Target, a MoaD/ThiS family protein: MKIELRLFASLTRYLPEAGASAFSNTVEVEEGITVEALMDRLGIPREQPKIIFVNGRHAQPTHILQEGDRLGIFPPLAGG

Starting antibody Fv: VH: QITLKESGPTLVKPTQTLTLTCTFSGFENDKFPDIDSWIRQPPGKALEWLASILDEENKSYNPSLKSRLTVTKDTSKNQVVLTMTNMDPVDTATYYCARLNDSYLGYWGQGTLVTVSS VL: DIQMTQSPSSLSTSVGDRVTITCRASQDIGDNLAWYQQKPGKAPKLLIYDGTRLQSGVASRFSGSGSGTDFTFTISSLQPEDVATYFCQQYFSSPTTFGQGTKLEIK

The predicted pose of the binder on its target:
């Protein structure tokens, strides 16, 4: 299935193709994948503080992604 | 064209409360929320981060100023508002709003000089 | 708080010269550092992020290097339009903090 992934600020270093168009990527993932499983695949540490949005709403790491989901992951609001 | 515009008073007396508004325009209908920040610069000195806001549940303040600061966001008006209480002459600075992009603080307003004087 | 110590505080040099400015963090910040240009009366402009990555639309004469605690900003060949104050920012931990700046002038 395909989802739109957008990583913000310092998290952009974990994008598969850093600096891709619009600072986001369409990524293909298996059905039933959770946000935390995708973050593991990208190499984003589980212990790193982050804020997760799916389709414009706050989500937990255990959220199961669906076809066409818009996943945004933000760093802590420590200064930008 | 993308713009950020700070608005509010340019002269404030000591002990008064400062309220600044940042109005955003020219951004596309984004599928994702934005992180917005307030930063100030005293004349001839380093920039100082004040506050950041993603939404009403996700705000962060500079610990040294936290008791004096409130940041709010109204996405329907494309506005972010900073309130700073008990102003003092040392708070005289240019106040900027900024929006995070793929890198840190990629979009900045032009800034507004706020003078605190009796 | 992480202190950012920038040197030199001011620099006067000639068009075409190589310019080097340094920032030192009071602790290891990895590559969580940005460089900005600020002209008088204007907002800062982001030049370099994540220590070494050039922001879109920024001239290639600007570069950044370093990691950990010691970072270097370089202008390979100074142009007249590069007269400005340059400063760094760490975003490794809260609060994000800035260097005091380096004022760059042309002789």
């Amino acid at each position: 299935m395909k989802i739109e992934l957008r990583l913000f600020a310092s998290l952009t270093r974990y994008l598969p193709e850093a600096g891709a168009s619009a600072f986001s990527n369409t990524v293909e993932v298996e059905e039933g994948i959770t946000v935390e499983a995708l973050m593991d695949r990208l190499g984003i540490p589980r212990e790193q503080p982050k804020i997760i949005f799916v389709n414009g709403r706050h989500a937990q790491p255990t959220h199961i992604l669906q076809e066409g989901d818009r996943l945004g992951i933000f760093p802590p609001l420590a200064g930008g | 064209q993308i713009t950020l515009k700070e608005s509010g008073p340019t002269l404030v007396k000591p002990t008064q409360t400062l309220t600044l508004t940042c109005t955003f325009s020219g951004f596309e209908n984004d599928k994702f929320p934005d992180i917005d920040s307030w930063i100030r610069q005293p004349p001839g000195k380093a920039l100082e981060w004040l506050a950041s806001i993603l939404d009403e549940e996700n705000k962060s303040y500079n610990p040294s100023l936290k008791s004096r600061l409130t940041v709010t966001k109204d996405t329907s008006k494309n506005q972010v508002v900073l309130t700073m209480t008990n102003m003092d002459p040392v708070d005289t600075a240019t106040y900027y709003c900024a929006r995070l992009n793929d890198s840190y603080l990629g979009y900045w307003g032009q800034g507004t000089l706020v003078t605190v004087s009796s | 708080d992480i202190q950012m110590t920038q040197s030199p505080s001011s620099l006067s040099t000639s068009v075409g010269d190589r310019v080097t400015i340094t920032c030192r963090a009071s602790q290891d910040i990895g590559d969580n550092l940005a460089w900005y240009q600020q002209k008088p009366g204007k907002a800062p402009k982001l030049l370099i992020y994540d220590g070494t990555r050039l922001q879109s639309g920024v001239a290639s004469r600007f570069s950044g290097s370093g990691s950990g605690t010691d970072f270097t900003f370089t202008i390979s060949s100074l142009q007249p339009e590069d007269v400005a104050t340059y400063f760094c920012q760490q975003y490794f931990s809260s609060p994000t903090t800035f260097g005091q700046g380096t004022k760059l002038e042309i002789k």

The site centers on the target's strands, where nonpolar Phe8, Ile51, Phe53 and Phe74 are bordered by charged Glu4, Arg6 and Arg70. The heavy chain covers this face, the light chain meets the helix bearing Ser10 and Arg13, and both reach the tail, Leu77 to Gly80. Numbering is sequential along each chain.

All structures and outcomes here come from computation, and none has been measured in an assay.

## Candidate 1

Problem: Do heavy-chain S52V and N101V with light-chain Y91R push affinity up or down?

Solution: Neither, by prediction, so the starting design remains the template. Heavy-chain Val52 rests against target Leu77 and Gly80, and light-chain Arg91 trades packing on target Ser10 for a hydrogen bond to the Gly80 backbone. Light-chain Asp50 loses its salt bridge to target Arg13, perhaps offsetting the gains at the tail.

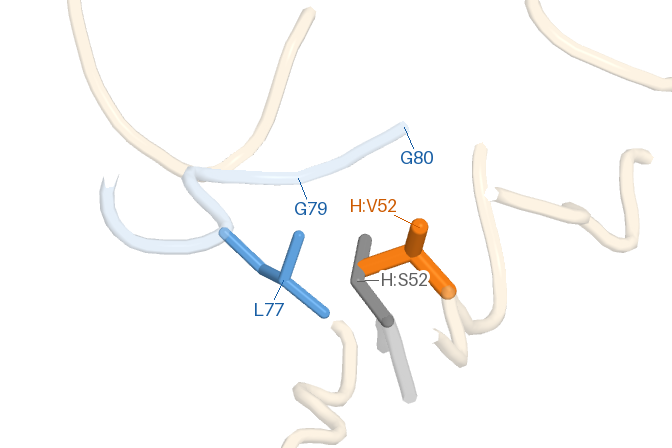
Heavy-chain S52V, old side chain gray and new orange, with target Leu77, Gly79 and Gly80 in blue. Here and below, any dashes link polar atoms that lie close in one sampled model; the text follows the consensus of the predictions, so the two can differ.

## Candidate 2

Problem: Is heavy-chain L54V with light-chain D31E and N32T worth pursuing?

Solution: No, predicted binding is worse. In the template, heavy-chain Leu54 lies against target Ile51, Phe53, Phe74 and Leu77, while both light-chain residues engage target Arg13. Valine may be too short for that nonpolar patch, but there is no reliable pose to check.

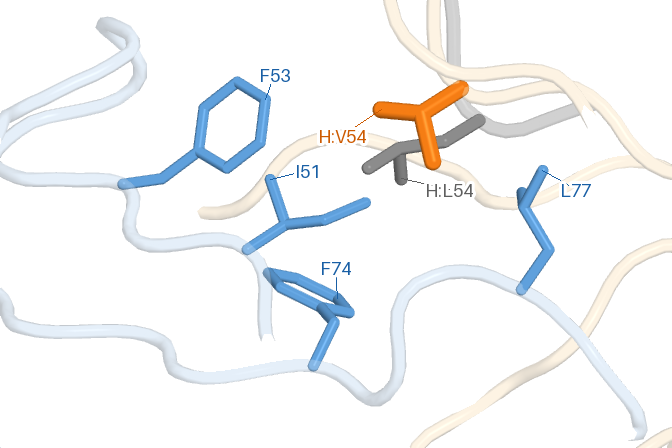
Heavy-chain L54V with target Ile51, Phe53, Phe74 and Leu77.

## Candidate 3

Problem: Which way do heavy-chain P33Y, E57H and N101Y shift affinity?

Solution: Sharply downward, the prediction says. Heavy-chain Pro33 sits against target Phe53 and Phe74, whereas the other replaced residues only graze the target. Tyrosine might crowd those rings, though the candidate cannot be placed with confidence.

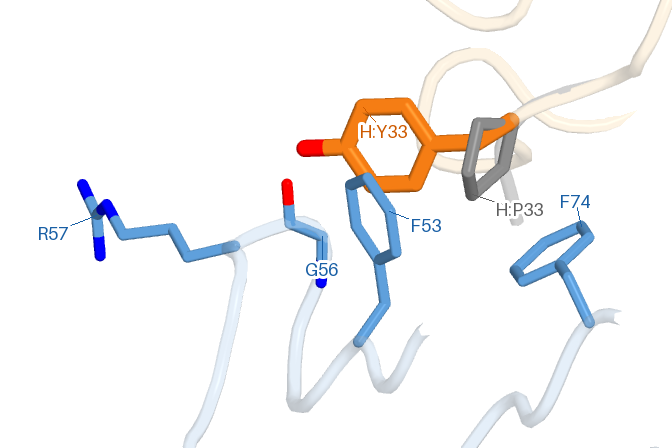
Heavy-chain P33Y, laid onto the template's pose, with target Phe53, Gly56, Arg57 and Phe74.

## Candidate 4

Problem: Is the binder worse than the template after heavy-chain K31G, S60G and L100F?

Solution: No, it is predicted to bind better and becomes the template. Heavy-chain Gly31 gives up lysine's salt bridge to target Glu4 but forms a backbone hydrogen bond with target Gly56, possibly through glycine's flexibility. Heavy-chain Gly60 loses serine's bond to the target Leu77 backbone, which light-chain Ser94 takes over. Heavy-chain Phe100 meets target Ala9 as leucine does. No single mutation can take the credit.

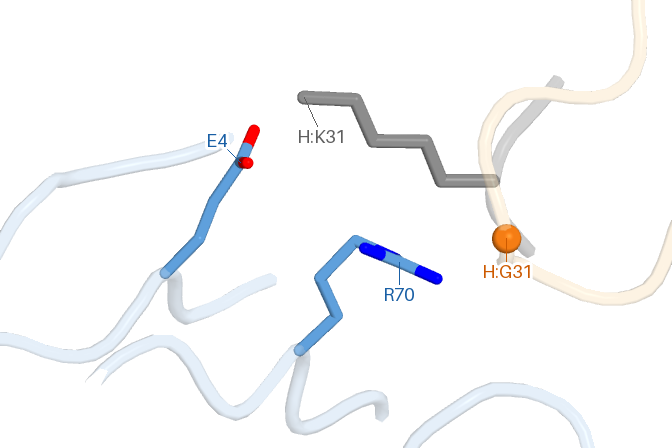
Heavy-chain K31G with target Glu4 and Arg70.

## Candidate 5

Problem: Would you expect heavy-chain D30W and D55Q with light-chain N32E to raise or lower affinity?

Solution: Computed affinity falls steeply. The template's heavy-chain Asp30 pairs with target Arg6, and its Asp55 hydrogen-bonds to target His58. Short acidic side chains plausibly suit those partners, but without a trustworthy pose the new contacts are unknown.

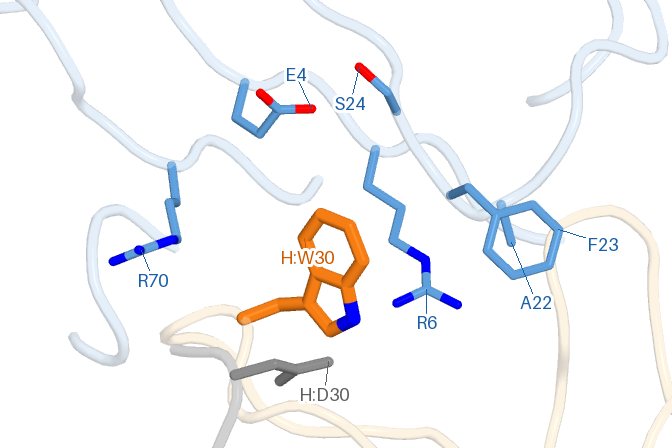
Heavy-chain D30W with target Glu4, Arg6, Phe23 and Arg70.

## Candidate 6

Problem: Are heavy-chain P33A and D102G with light-chain R53K worth keeping?

Solution: Not for binding, which is predicted to be about the same. Heavy-chain Ala33 preserves proline's packing on target Phe53 and Phe74, suggesting that a small side chain suffices. Heavy-chain positions 30 and 102 lose their salt bridges to target Arg6, while light-chain Asn32 gains hydrogen bonds to target Ala9 and Thr12 that may compensate.

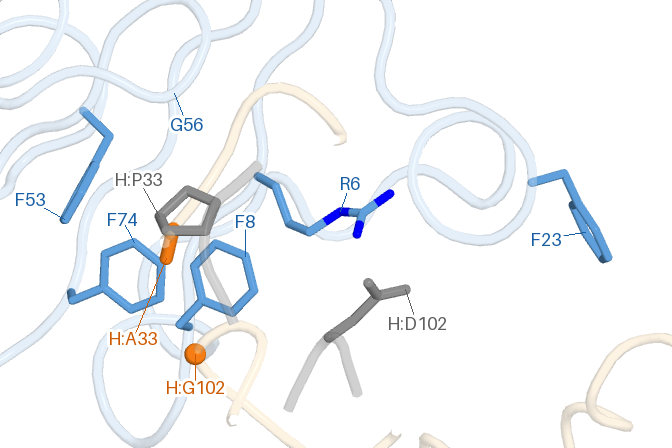
Heavy-chain P33A and D102G with target Arg6, Phe8, Phe53 and Phe74.

## Candidate 7

Problem: In which direction do heavy-chain Y104R and light-chain Y91L and T96W move affinity?

Solution: Strongly upward in the prediction, and this candidate becomes the template. Heavy-chain Arg104 lies against target Phe23 and light-chain Trp96 against target Ala9, where their predecessors hold no lasting contact. Light-chain Leu91, like tyrosine, only brushes the target. Light-chain Asn32 gains hydrogen bonds to target Ala9 and Thr12, and light-chain Phe92 a backbone bond to target Ser10. Together the mutations may seat the antibody more snugly around the helix.

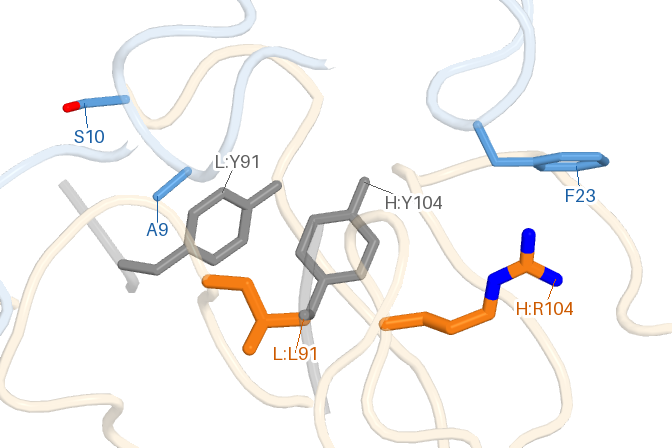
Light-chain Y91L and heavy-chain Y104R with target Ala9, Ser10 and Phe23.

## Candidate 8

Problem: Do heavy-chain P33A, N58H and N101Q leave a weaker binder than the template?

Solution: Yes, modelled binding is weaker. The histidine keeps asparagine's contact with target Ile51 and adds target His58, and the alanine packs as proline does. However, heavy-chain Gln101 loses the hydrogen bond to target Arg6, and CDR-H3 packing on target Phe23 disappears. These losses may contribute, but no cause is isolated.

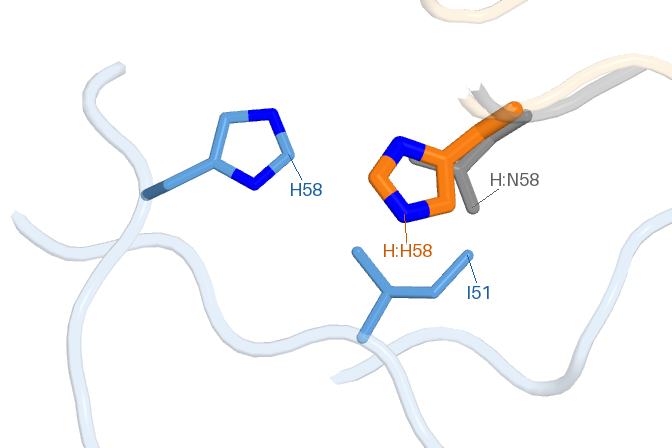
Heavy-chain N58H with target Ile51 and His58.

## Candidate 9

Problem: Do heavy-chain F32W and light-chain R53F and F92Q push affinity up or down?

Solution: Down, as computed. Heavy-chain Trp32 keeps most of phenylalanine's contacts but misses target Gly72. Light-chain Phe53 cannot donate arginine's hydrogen bonds to the target backbone at Gly19 and Ala20, and light-chain Gln92 loses the hold on target Ser10 and Arg13. Any of these could matter.

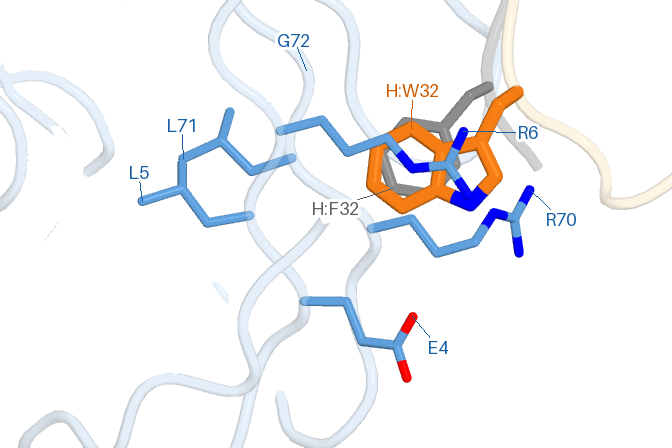
Heavy-chain F32W with target Glu4, Arg6, Arg70, Leu71 and Gly72.

## Candidate 10

Problem: Is the candidate with heavy-chain F100L, N101Q and D102G worth pursuing?

Solution: Not for affinity, which is expected to stay level. In CDR-H3, Leu100 still meets target Phe8, Gln101 moves from target Arg6 to Phe23, and Gly102 bonds to the backbone of target Ala9 instead of Phe23. This loop appears to have alternative ways of fitting.

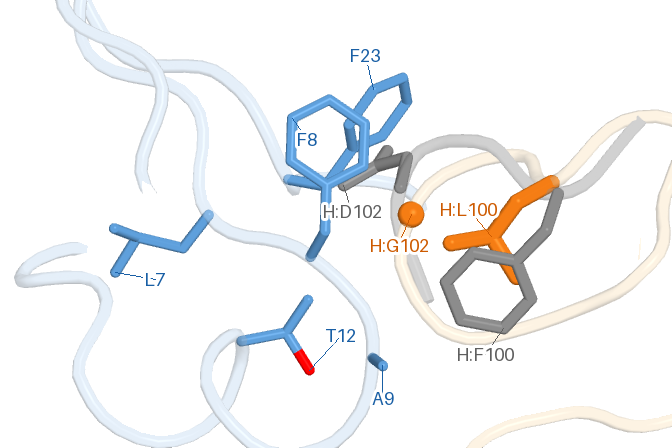
Heavy-chain D102G and F100L, the old binder laid onto the new pose, with target Phe8, Ala9 and Phe23.

## Candidate 11

Problem: Which way does affinity shift with heavy-chain F32L and D102E and light-chain S94N?

Solution: Far downward, by prediction. Heavy-chain Leu32 lacks the ring's reach to target Glu4 and Arg70, and light-chain Asn94 drops the bond to target Leu77. Heavy-chain Arg104 leaves target Phe23 and approaches Arg13, a like charge. These costs apparently outweigh new salt bridges, including heavy-chain Glu102 to target Arg6.

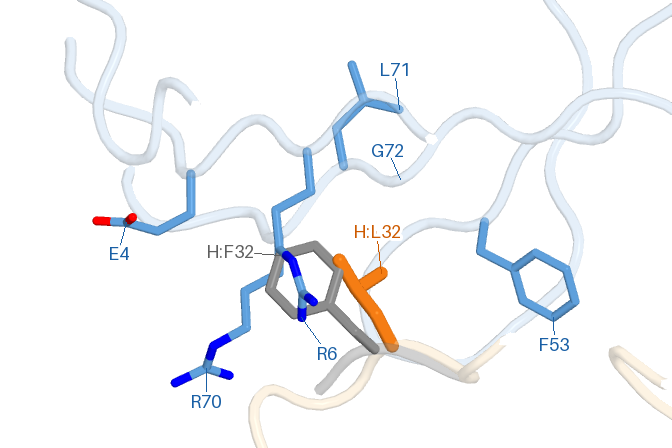
Heavy-chain F32L with target Glu4, Arg6, Arg70 and Gly72.

## Candidate 12

Problem: Is binding worse than the template's after heavy-chain L54P and light-chain N32Y and F92V?

Solution: Yes, it is predicted to be far worse. No dependable pose emerges. Proline may distort CDR-H2 where leucine covers target Ile51, Phe53 and Phe74, while the light-chain mutations may disturb the hydrogen bonds to target Ala9, Ser10 and Thr12.

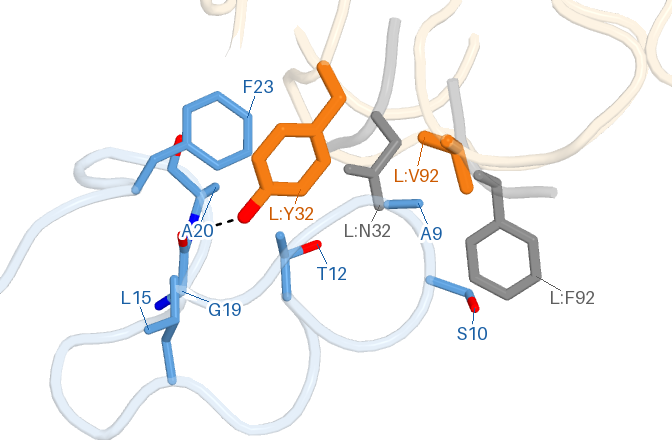
Light-chain N32Y and F92V with target Ala9, Ser10 and Thr12.

## Candidate 13

Problem: Would you expect heavy-chain I35F, I53W and G60I to raise or lower affinity?

Solution: Modelled affinity drops greatly. Heavy-chain Phe35 retains target Phe74 and Leu77, heavy-chain Ile60 adds packing on Leu77, and the tryptophan finds no stable partner. Elsewhere, packing on target Phe8 and hydrogen bonds to Ala9 and Leu77 are lost, suggesting that bulk near the tail disturbs the wider fit.

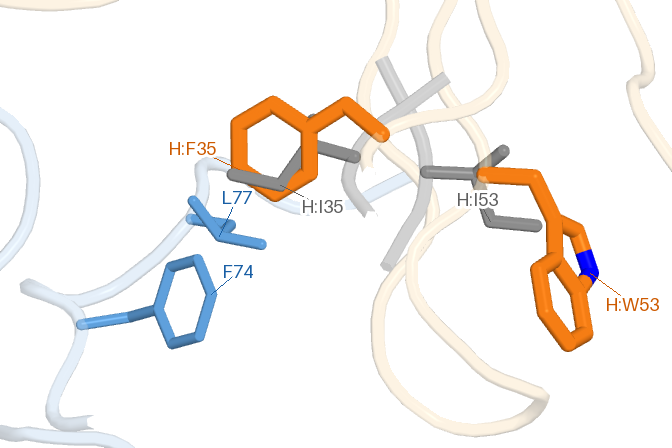
Heavy-chain I35F and I53W with target Phe74 and Leu77.

## Candidate 14

Problem: Are heavy-chain D30Y and S103N with light-chain D50L worth keeping?

Solution: No, expected binding is weaker. Heavy-chain Tyr30 touches target Arg6 but cannot form aspartate's salt bridge, and light-chain Leu50 makes no lasting contact. Heavy-chain Asn103 gains hydrogen bonds to the target backbone at Leu7 and Ala9, seemingly too little when heavy-chain Arg104 and light-chain Trp96 also lose their packing.

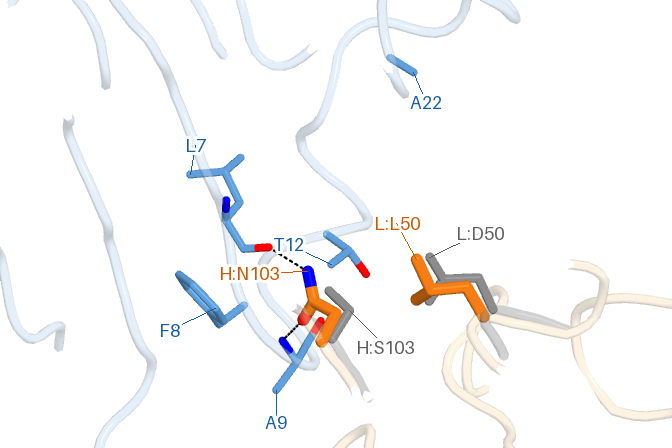
Heavy-chain S103N and light-chain D50L with target Leu7, Phe8, Ala9 and Ala22.

## Candidate 15

Problem: In which direction do heavy-chain D55T and G60E with light-chain Y49L move affinity?

Solution: Steeply downward, as modelled. Heavy-chain Thr55 exchanges the hydrogen bond to target His58 for packing on Phe53, heavy-chain Glu60 meets nonpolar target Leu77 and Ala78, and light-chain Leu49 loses a faint touch on target Phe23. The whole pose moves, perhaps because a larger, charged residue fits poorly against the tail.

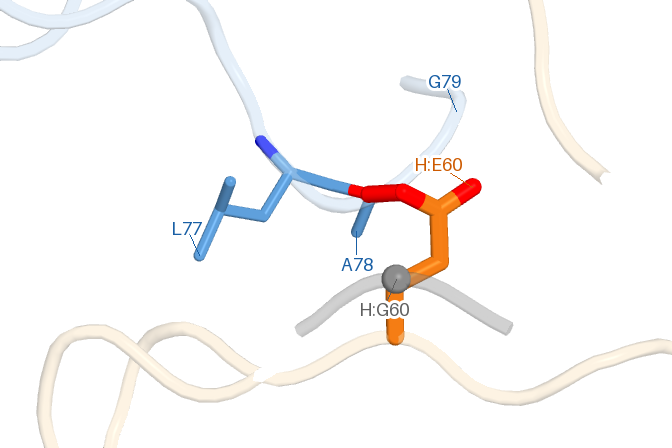
Heavy-chain G60E with target Leu77, Ala78 and Gly79.

## Candidate 16

Problem: Do heavy-chain I53L, N101S and S103R leave a weaker binder than the template?

Solution: No, predicted binding is similar, and the template stays. Heavy-chain positions 53 and 103 only skim the target before and after. Heavy-chain Ser101 loses the bond to target Arg6, and packing on target Phe23 goes too. Candidate 8 shares these losses, so its decline may owe more to N58H.

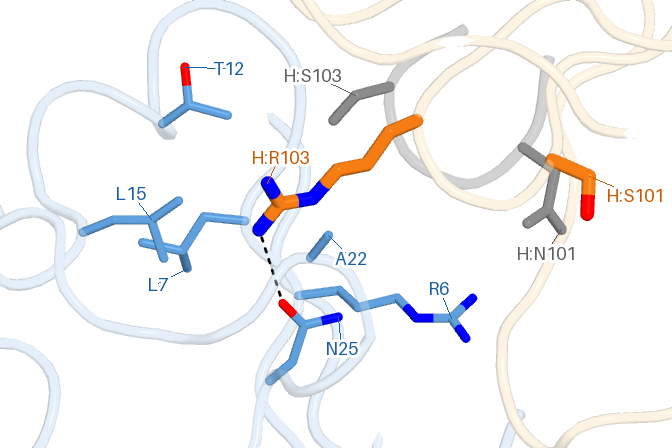
Heavy-chain S103R and N101S with target Arg6, Thr12 and Leu15.

## Candidate 17

Problem: Do heavy-chain D30N, E57G and N58S push affinity up or down?

Solution: Down by a wide margin, in the prediction. Neutral heavy-chain Asn30 keeps its backbone bond to target Arg70 but loses the Arg6 salt bridge. Heavy-chain Ser58 scarcely reaches target Ile51, and the glycine gives up a slight contact. Heavy-chain Phe32 and Leu54 also shed some packing, suggesting a looser grip across the strands.

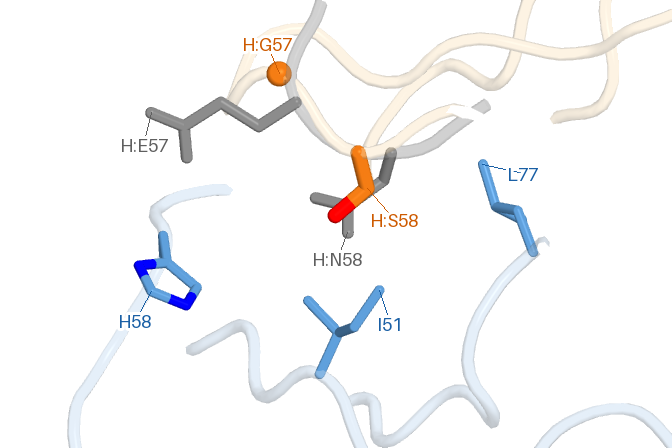
Heavy-chain N58S and E57G with target Ile51, His58 and Leu77.

## What the target wants

The best design is candidate 7, predicted to bind far better than the start, with a moderately confident interface. It carries heavy-chain K31G, S60G, L100F and Y104R and light-chain Y91L and T96W.

Final sequence: VH: QITLKESGPTLVKPTQTLTLTCTFSGFENDGFPDIDSWIRQPPGKALEWLASILDEENKGYNPSLKSRLTVTKDTSKNQVVLTMTNMDPVDTATYYCARFNDSRLGYWGQGTLVTVSS VL: DIQMTQSPSSLSTSVGDRVTITCRASQDIGDNLAWYQQKPGKAPKLLIYDGTRLQSGVASRFSGSGSGTDFTFTISSLQPEDVATYFCQQLFSSPWTFGQGTKLEIK

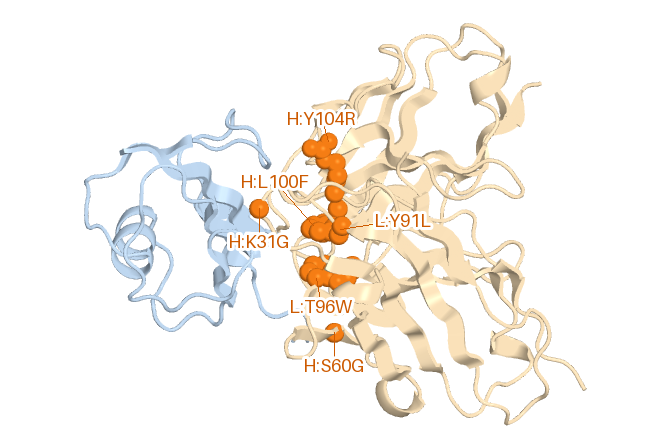
The final complex, target pale blue and binder pale orange, with side chains that differ from the start as orange spheres.

Because mutations come in groups, preferences at single positions are inferences. On the heavy chain, the predictions favor Phe32 across the target's strands, a small residue at 33, and aliphatic Ile35 and Leu54 around target Phe74. At the rim they favor heavy-chain Asp30 facing target Arg6, Asp55 facing target His58, and Asn58 beside target Ile51, with glycine at heavy-chain 31 and 60.

Around target Ala9 and the helix, they favor light-chain Asn32 for hydrogen bonding and aromatic light-chain Phe92 and Trp96, the latter together with light-chain Leu91 and heavy-chain Arg104. Heavy-chain 100 to 103 tolerate more variety. The changes to avoid are bulk at heavy-chain 33 or 60, loss of the rim aspartates, and replacement of heavy-chain Phe32, heavy-chain Leu54 or light-chain Asn32.